The target is a pentapeptide repeat-containing protein from cyanobacteria (Cyanophyceae). The site addressed here is made mostly of loops, with a short stretch of helix, and it presents aromatic rings, charged side chains and exposed backbone.

Target sequence: MEAKEFLKRYASGARNFSGIELSGASLFNTKLSFINLSFADLSGADLRGGDLFGADLQSTNFRDANLAGVNLSRANLRGAKLYGADLRGANLRNARFVGIFYDPSTQFPDGFCPPAPPA

The starting design is a 66-residue minibinder: SNEFLDEAERQVDRELAQIEPTPELVAGYKELKRLRREGKLTEESAKQVIAALGRMLAEDIAAQQQ

The predicted pose of the binder on its target:
Amino acid sequence: MEAKEFLKRYASGARNFSGIELSGASLFNTKLSFINLSFADLSGADLRGGDLFGADLQSTNFRDANLAGVNLSRANLRGAKLYGADLRGANLRNARFVGIFYDPSTQFPDGFCPPAPPA
Amino acid sequence: SNEFLDEAERQVDRELAQIEPTPELVAGYKELKRLRREGKLTEESAKQVIAALGRMLAEDIAAQQQ
């Protein structure tokens, strides 16, 4: 789905986008609070400065996504794939990140201690 | 219709009055109320948002009991 159509549906009140394909989408500075993007493909997406407060991001693919400065407070990131993602300046307060997948290229906010990746 | 959602919203409101909620939880609840008044949430999405706020509230209550 193209980013423009996705944002139009969100603005109209839809919140369930589980499994949606948004690879490479331009979502800079978008307000997406309470969205369900579980199992979605957001690889390579630009989400800088966005708002994902309270979002369900379980098992979401954020490989190489730009999440710099994003608000992820209270988000469910269980099982999210963060390989190569940029999370510098992101707000992760009270987010759930058990079982996240990441690698040495993943950039976390200063002072954040990621949990050990699952086996 | 929306009577279930109105009562669910009032329940969250009552529970918020019993604790010191985090500012982000308060802001999230205010956002829900605004979106519902403006007609910018489907009924199903409003149920989802209220449920999410209820879980956050339970987390704040548990944190304040320790």

Its helices 2 and 3 lie against target F53 and F34. On one side, binder L41, T42 and S45 meet the target loop containing G13 and R15. On the other, binder T22, E59 and D60 surround target R74. All structures and binding effects described here, however plausible, are computed predictions and not measurements. Each variant is made from and compared with the current lead, initially the starting design.

Variant 1 changes E to Y at position 24 and L to Q at position 41, and comes out behind in the prediction. In the lead, E24 in helix 2 rests against target F53, and loop residue L41 against target R15. The variant has no reliable modelled placement, so its contacts are unknown and neither replacement can be singled out.

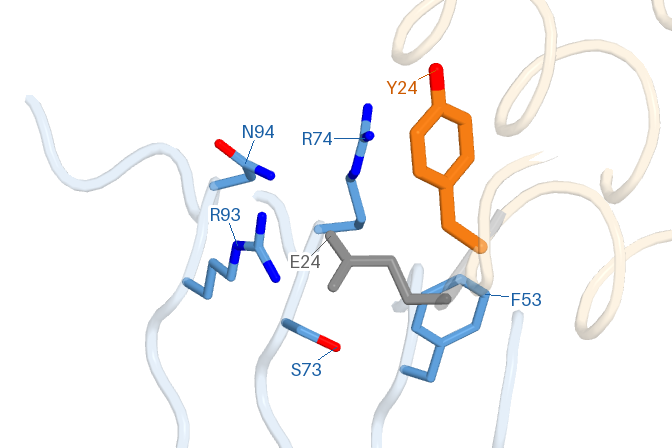
E to Y at position 24, overlaid on the lead's pose near target F53, R74 and R93, with the old side chain gray, the new one orange and target residues blue. Dashes in these pictures mark polar contacts in a single prediction; the description keeps to bonds found in a majority of the models.

Variant 2 combines T to S at position 22, S to R at 45, A to K at 52 and E to A at 59, for a large predicted loss. Its binding geometry is uncertain. In the lead, the small S45 of helix 3 hydrogen-bonds to the backbone of target G13 and R15, where arginine may be too bulky. Alanine also cannot keep the salt bridges from binder E59 to target R74 and R96.

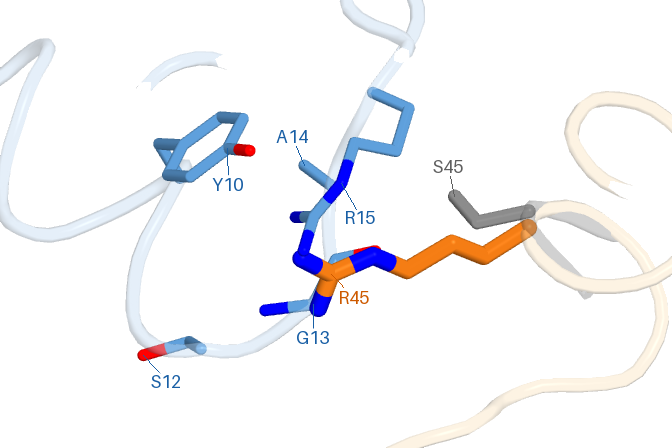
S to R at position 45, overlaid on the lead's pose beside target G13, A14 and R15.

Variant 3, with S to R at position 45, V to T at 49, A to Q at 52 and E to D at 59, is expected to be a much weaker binder. No dependable complex emerges. Besides repeating the arginine, it puts polar groups where binder V49 and A52 contact target F34, which may suit that ring poorly.

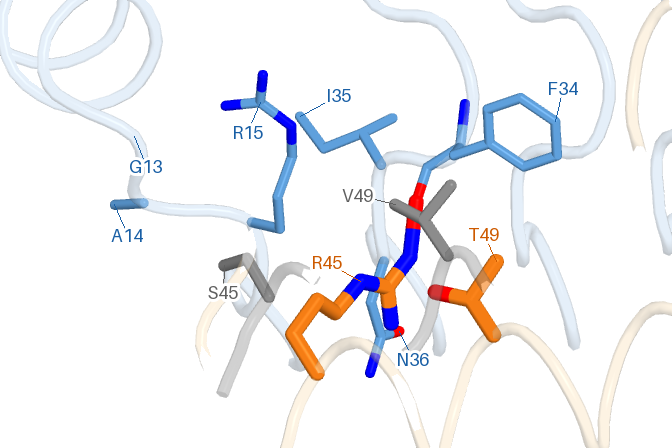
S to R at position 45 and V to T at 49, with target G13, R15 and F34.

Variant 4 changes only E to F at position 24 and is computed to be strongly unfavorable. Since binder E24 lies against target F53, a second ring might seem a natural partner, yet the variant cannot be placed with confidence. The neighboring target S73, R74, R93 and N94 are polar, and plausibly make poor company for phenylalanine.

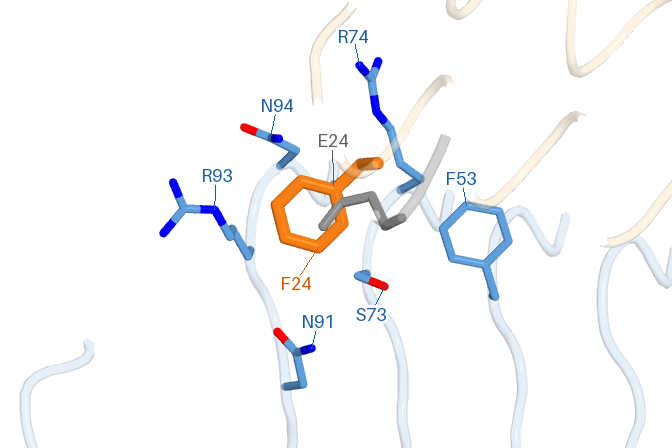
E to F at position 24, with target F53, S73, R74, R93 and N94.

Variant 5 makes E to A at position 24, E to K at 31 and L to H at 41, and falls far behind in the prediction. Binder E31, in helix 2, forms a salt bridge with target K31 and a hydrogen bond with target S33. Reversing its charge could cause repulsion, although there is no trustworthy structure to show this and the other replacements may contribute.

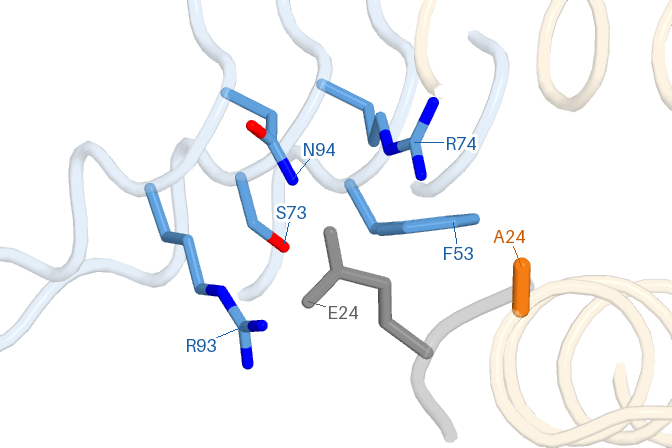
E to A at position 24, overlaid on the lead's pose near target F53 and R74.

Variant 6, E to Q at position 31 alone, gives a predicted loss. Glutamine keeps roughly the shape of glutamate and can still form hydrogen bonds, but it is neutral. The new contacts are unresolved, yet so small a change suggests that attraction to target K31 matters.

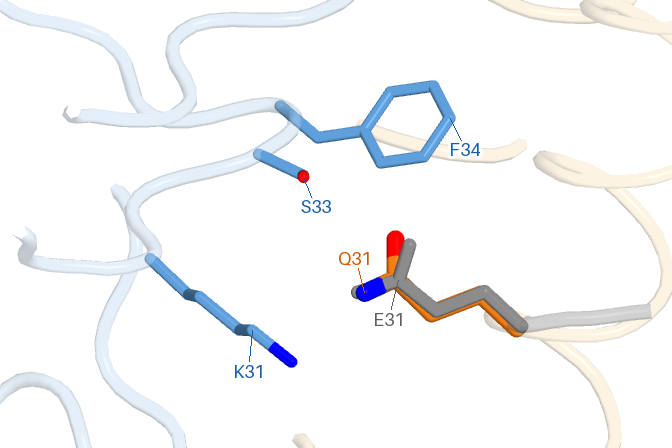
E to Q at position 31, with target K31, S33 and F34.

Variant 7, E to D at position 24 alone, gives a predicted gain. Binder D24 still touches target F53, and now also lies against target R74, forms a salt bridge with it and hydrogen-bonds to target S73 and N94. The shorter side chain apparently positions its carboxylate better, outweighing a lost hydrogen bond from the backbone of binder M56 to target R74. This becomes the current lead.

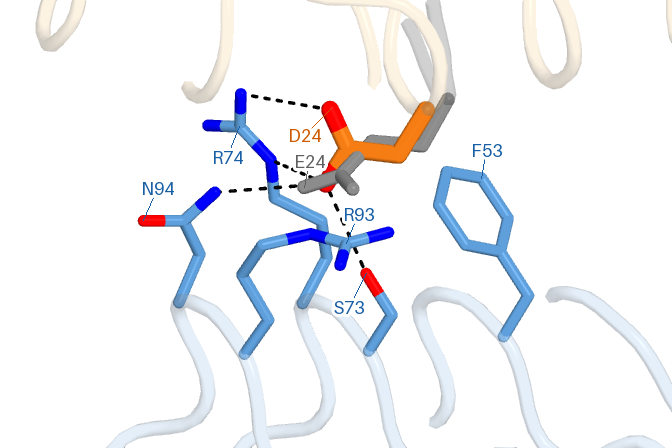
E to D at position 24, with target F53, S73, R74 and N94.

Variant 8 pairs L to Y at position 41 with S to N at 45, and is expected to bind much more weakly. Binder Y41 finds no lasting contact where leucine met target R15. Binder N45 touches target G13 but lacks serine's hydrogen bonds to the target backbone. Contacts shift elsewhere too: binder E31 gains a salt bridge to target R15, while binder T22 loses its hydrogen bond to target R74.

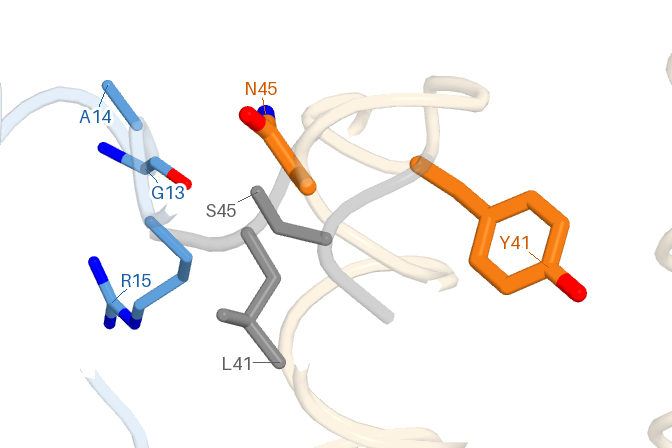
S to N at position 45 and L to Y at 41, with target G13, A14 and R15.

Variant 9 carries L to Y at position 32, E to P at 43 and V to A at 49, and comes out ahead in the prediction. Binder Y32 reaches target F34 from helix 2, where leucine had no stable contact, and A49 still touches that ring from helix 3. The smaller residue may make room for the larger. Position 43 stays off the target, so contacts say nothing about the proline. The backbone of binder K40 gains a hydrogen bond to target R15, while binder Q48 and A52 let go of target F34. All three replacements enter the current lead.

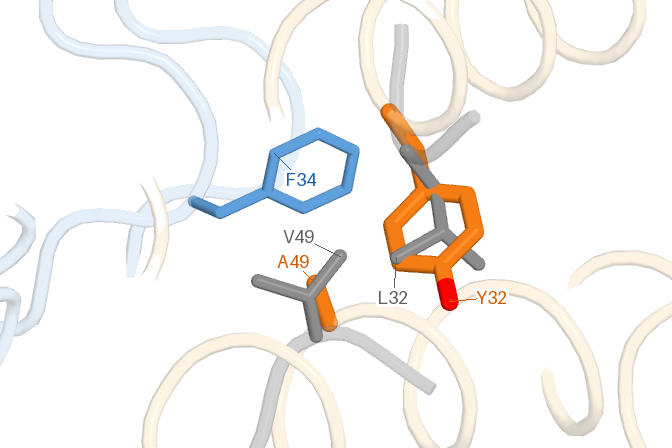
V to A at position 49 and L to Y at 32, around target F34.

Variant 10 makes A to V at position 49 and D to P at 60, a large predicted loss. Binder V49 contacts target F34 but Y32 no longer does, consistent with competition for space. Proline removes the salt bridge from binder D60 to target R74 and may also distort helix 3, so either replacement could be responsible.

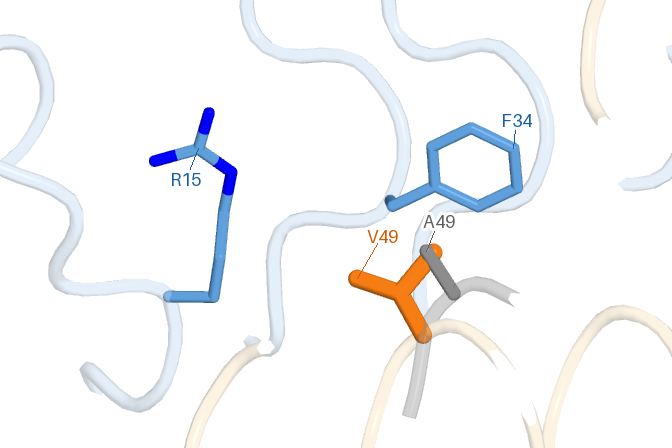
A to V at position 49, with target R15 and F34.

Variant 11 returns D to E at position 24 and Y to L at 32, which is computed to be unfavorable. Binder E24 forms salt bridges with target R74 and R93, and L32 keeps contact with target F34, so the contacts do not explain the result. It does agree with the preference for aspartate in variant 7.

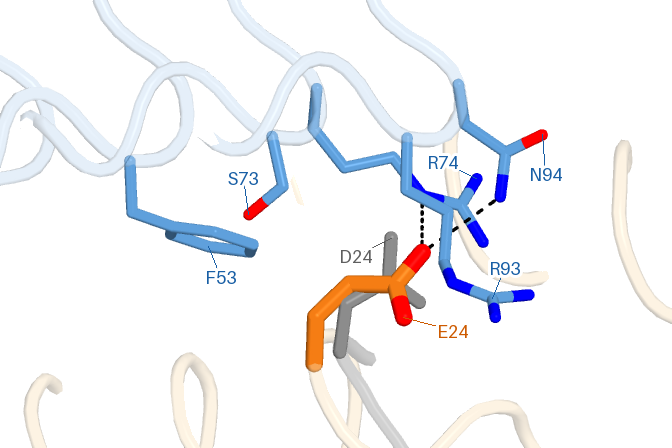
D to E at position 24, with target F53, R74, R93 and N94.

Variant 12, with E to V at position 31, K to E at 40 and S to L at 45, lands far behind in the prediction. Its placement is unclear. Leucine has no hydroxyl to bond with the backbone of target G13 and R15, a likely cost. Binder E31 only grazes target S33 in this lead, and K40 bonds through its backbone, so their roles are harder to judge.

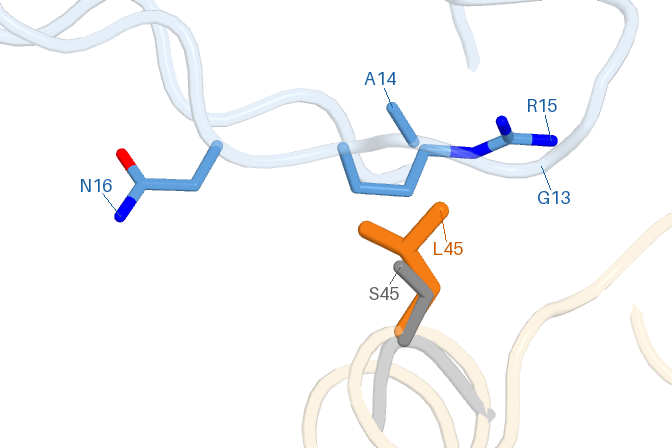
S to L at position 45, overlaid on the lead's pose beside target G13, A14 and R15.

Variant 13 changes Y to Q at position 32, M to W at 56 and E to D at 59, and is expected to be a far weaker binder. Without a reliable complex, we can only reason from the lead. Glutamine removes a ring from beside target F34, tryptophan may crowd target F53 and R74, and aspartate may fall short of that arginine.

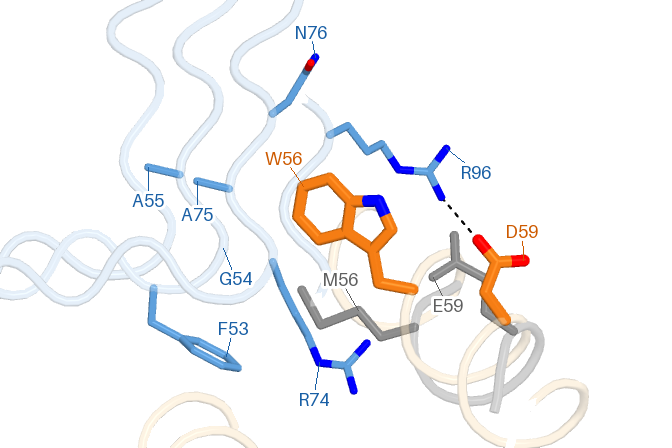
M to W at position 56 and E to D at 59, with target F53, G54, R74 and R96.

Variant 14 combines L to W at position 25 with E to S at 31, and the predicted loss is large. Both helix 2 positions only brush the target, before and after. The cost may be indirect, since binder D24 no longer lies against target R74 and binder E59 loses its salt bridge to that residue.

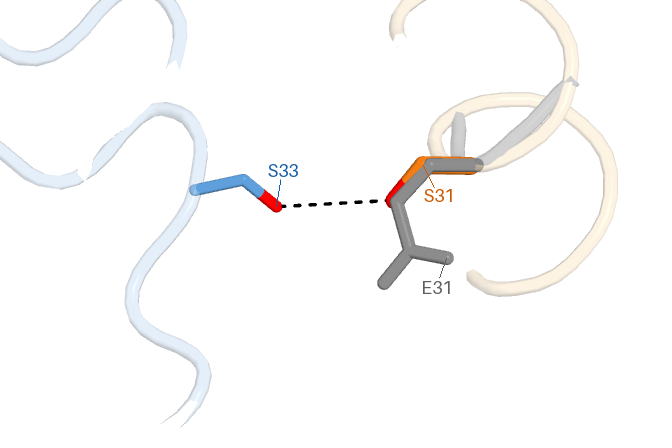
E to S at position 31, with target S33.

Variant 15 brings together T to R at position 22, G to L at 28, Y to A at 32 and S to K at 45, and is computed to be highly unfavorable. No convincing arrangement is found. Judging from the lead, it adds positive charge near target R74 and R15, adds bulk near target F34 and F53, and removes the tyrosine contact, any of which might hurt.

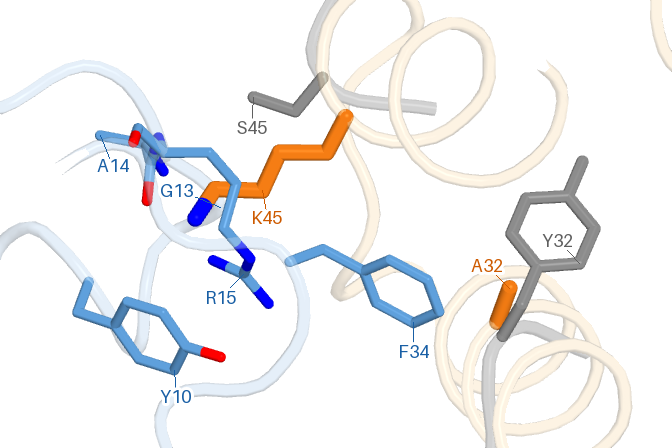
S to K at position 45 and Y to A at 32, overlaid on the lead's pose with target G13, R15 and F34.

Variant 16, L to A at position 41 and S to D at 45, comes out far behind in the prediction. Its contacts cannot be assigned. Alanine offers less surface to target R15, and a carboxylate cannot donate hydrogen bonds as serine does. A nearby arginine on the target does not appear to be enough to rescue this pair.

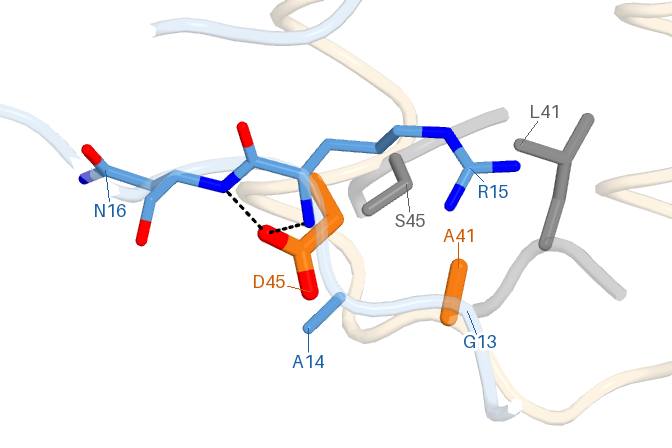
S to D at position 45 and L to A at 41, with target G13, R15 and N16.

Variant 17, T to S at position 22 and M to F at 56, is expected to be a stronger binder. Binder F56 keeps methionine's contacts with target F53 and R74, extends to target G54, and bonds to R74 through its backbone. Loop residue S22 only skims target R74, where threonine made a hydrogen bond, and some bonding to the backbone of target G13 and R15 is lost. The flat ring seems the likelier contributor, though it is not tested alone. Both replacements join the current lead.

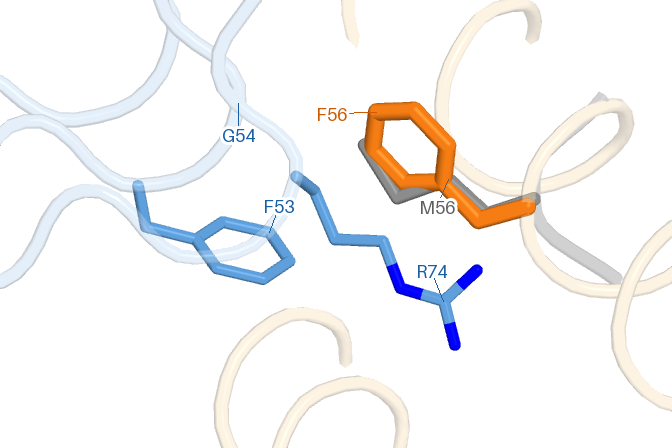
M to F at position 56, with target F53, G54 and R74.

Variant 18 makes P to D at position 23, T to D at 42, A to K at 52 and L to I at 53, and is computed to be favorable. Where alanine had no lasting contact, binder K52 reaches a salt bridge with target D56 and hydrogen-bonds to the backbone of target F34 and G54. Binder D42 restores a backbone hydrogen bond with target G13, I53 keeps target F34 but leaves F53, and D23 remains marginal. All four are kept, with the credit shared. The same lysine was in variant 2, a reminder that a combination says little about each member.

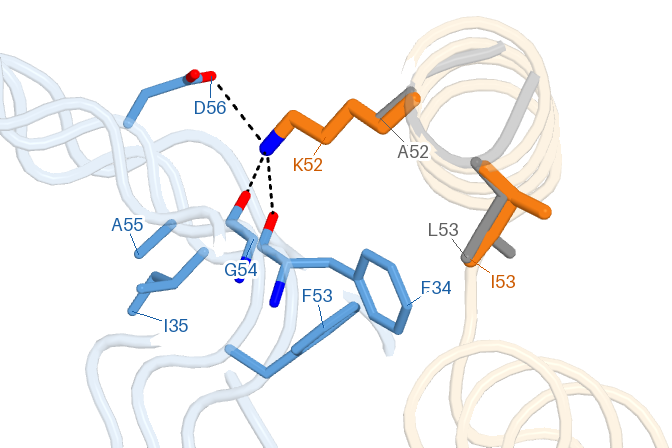
A to K at position 52 and L to I at 53, with target F34, F53, G54 and D56.

Variant 18 is the best design overall, far ahead of the start in the prediction and with a confidently modelled interface. Its sequence is: SNEFLDEAERQVDRELAQIEPSDDLVAGYKEYKRLRREGKLDPESAKQAIAKIGRFLAEDIAAQQQ

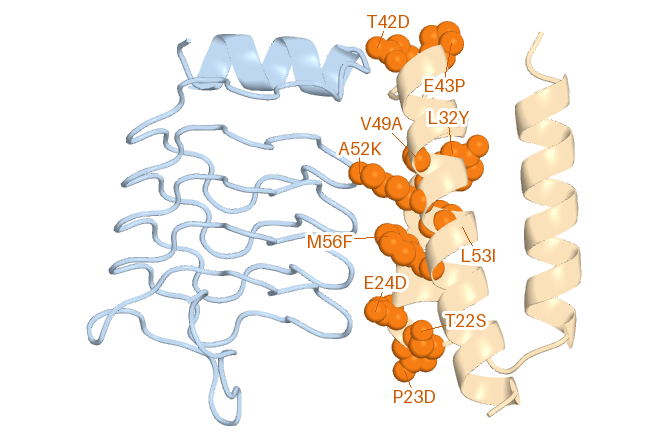
The whole final complex, with the target pale blue, the binder pale orange and side chains that differ from the start as orange spheres.

The predictions favor a binder that covers the target's exposed rings and matches the charges around them. Binder Y32, L35, a small A49 and I53 enclose target F34, while an aromatic F56 lies over target F53 and G54. Target R74 is met by the binder acids D24, E59 and D60 and the hydroxyl of S22, with the short aspartate at 24 the best-isolated preference. Binder E31 pairs with target K31, and binder K52 with target D56. At the target's G13 to R15 loop, the favored binder residues are a leucine at 41 and a small, hydrogen-bonding serine at 45.

The predictions disfavor an aromatic residue at binder position 24 and loss of the negative charge at 31. On the weaker evidence of combined replacements, they also argue against altering binder L41 or S45, shortening or removing the acid at 59, and placing tryptophan at 25 or 56 or proline at 60.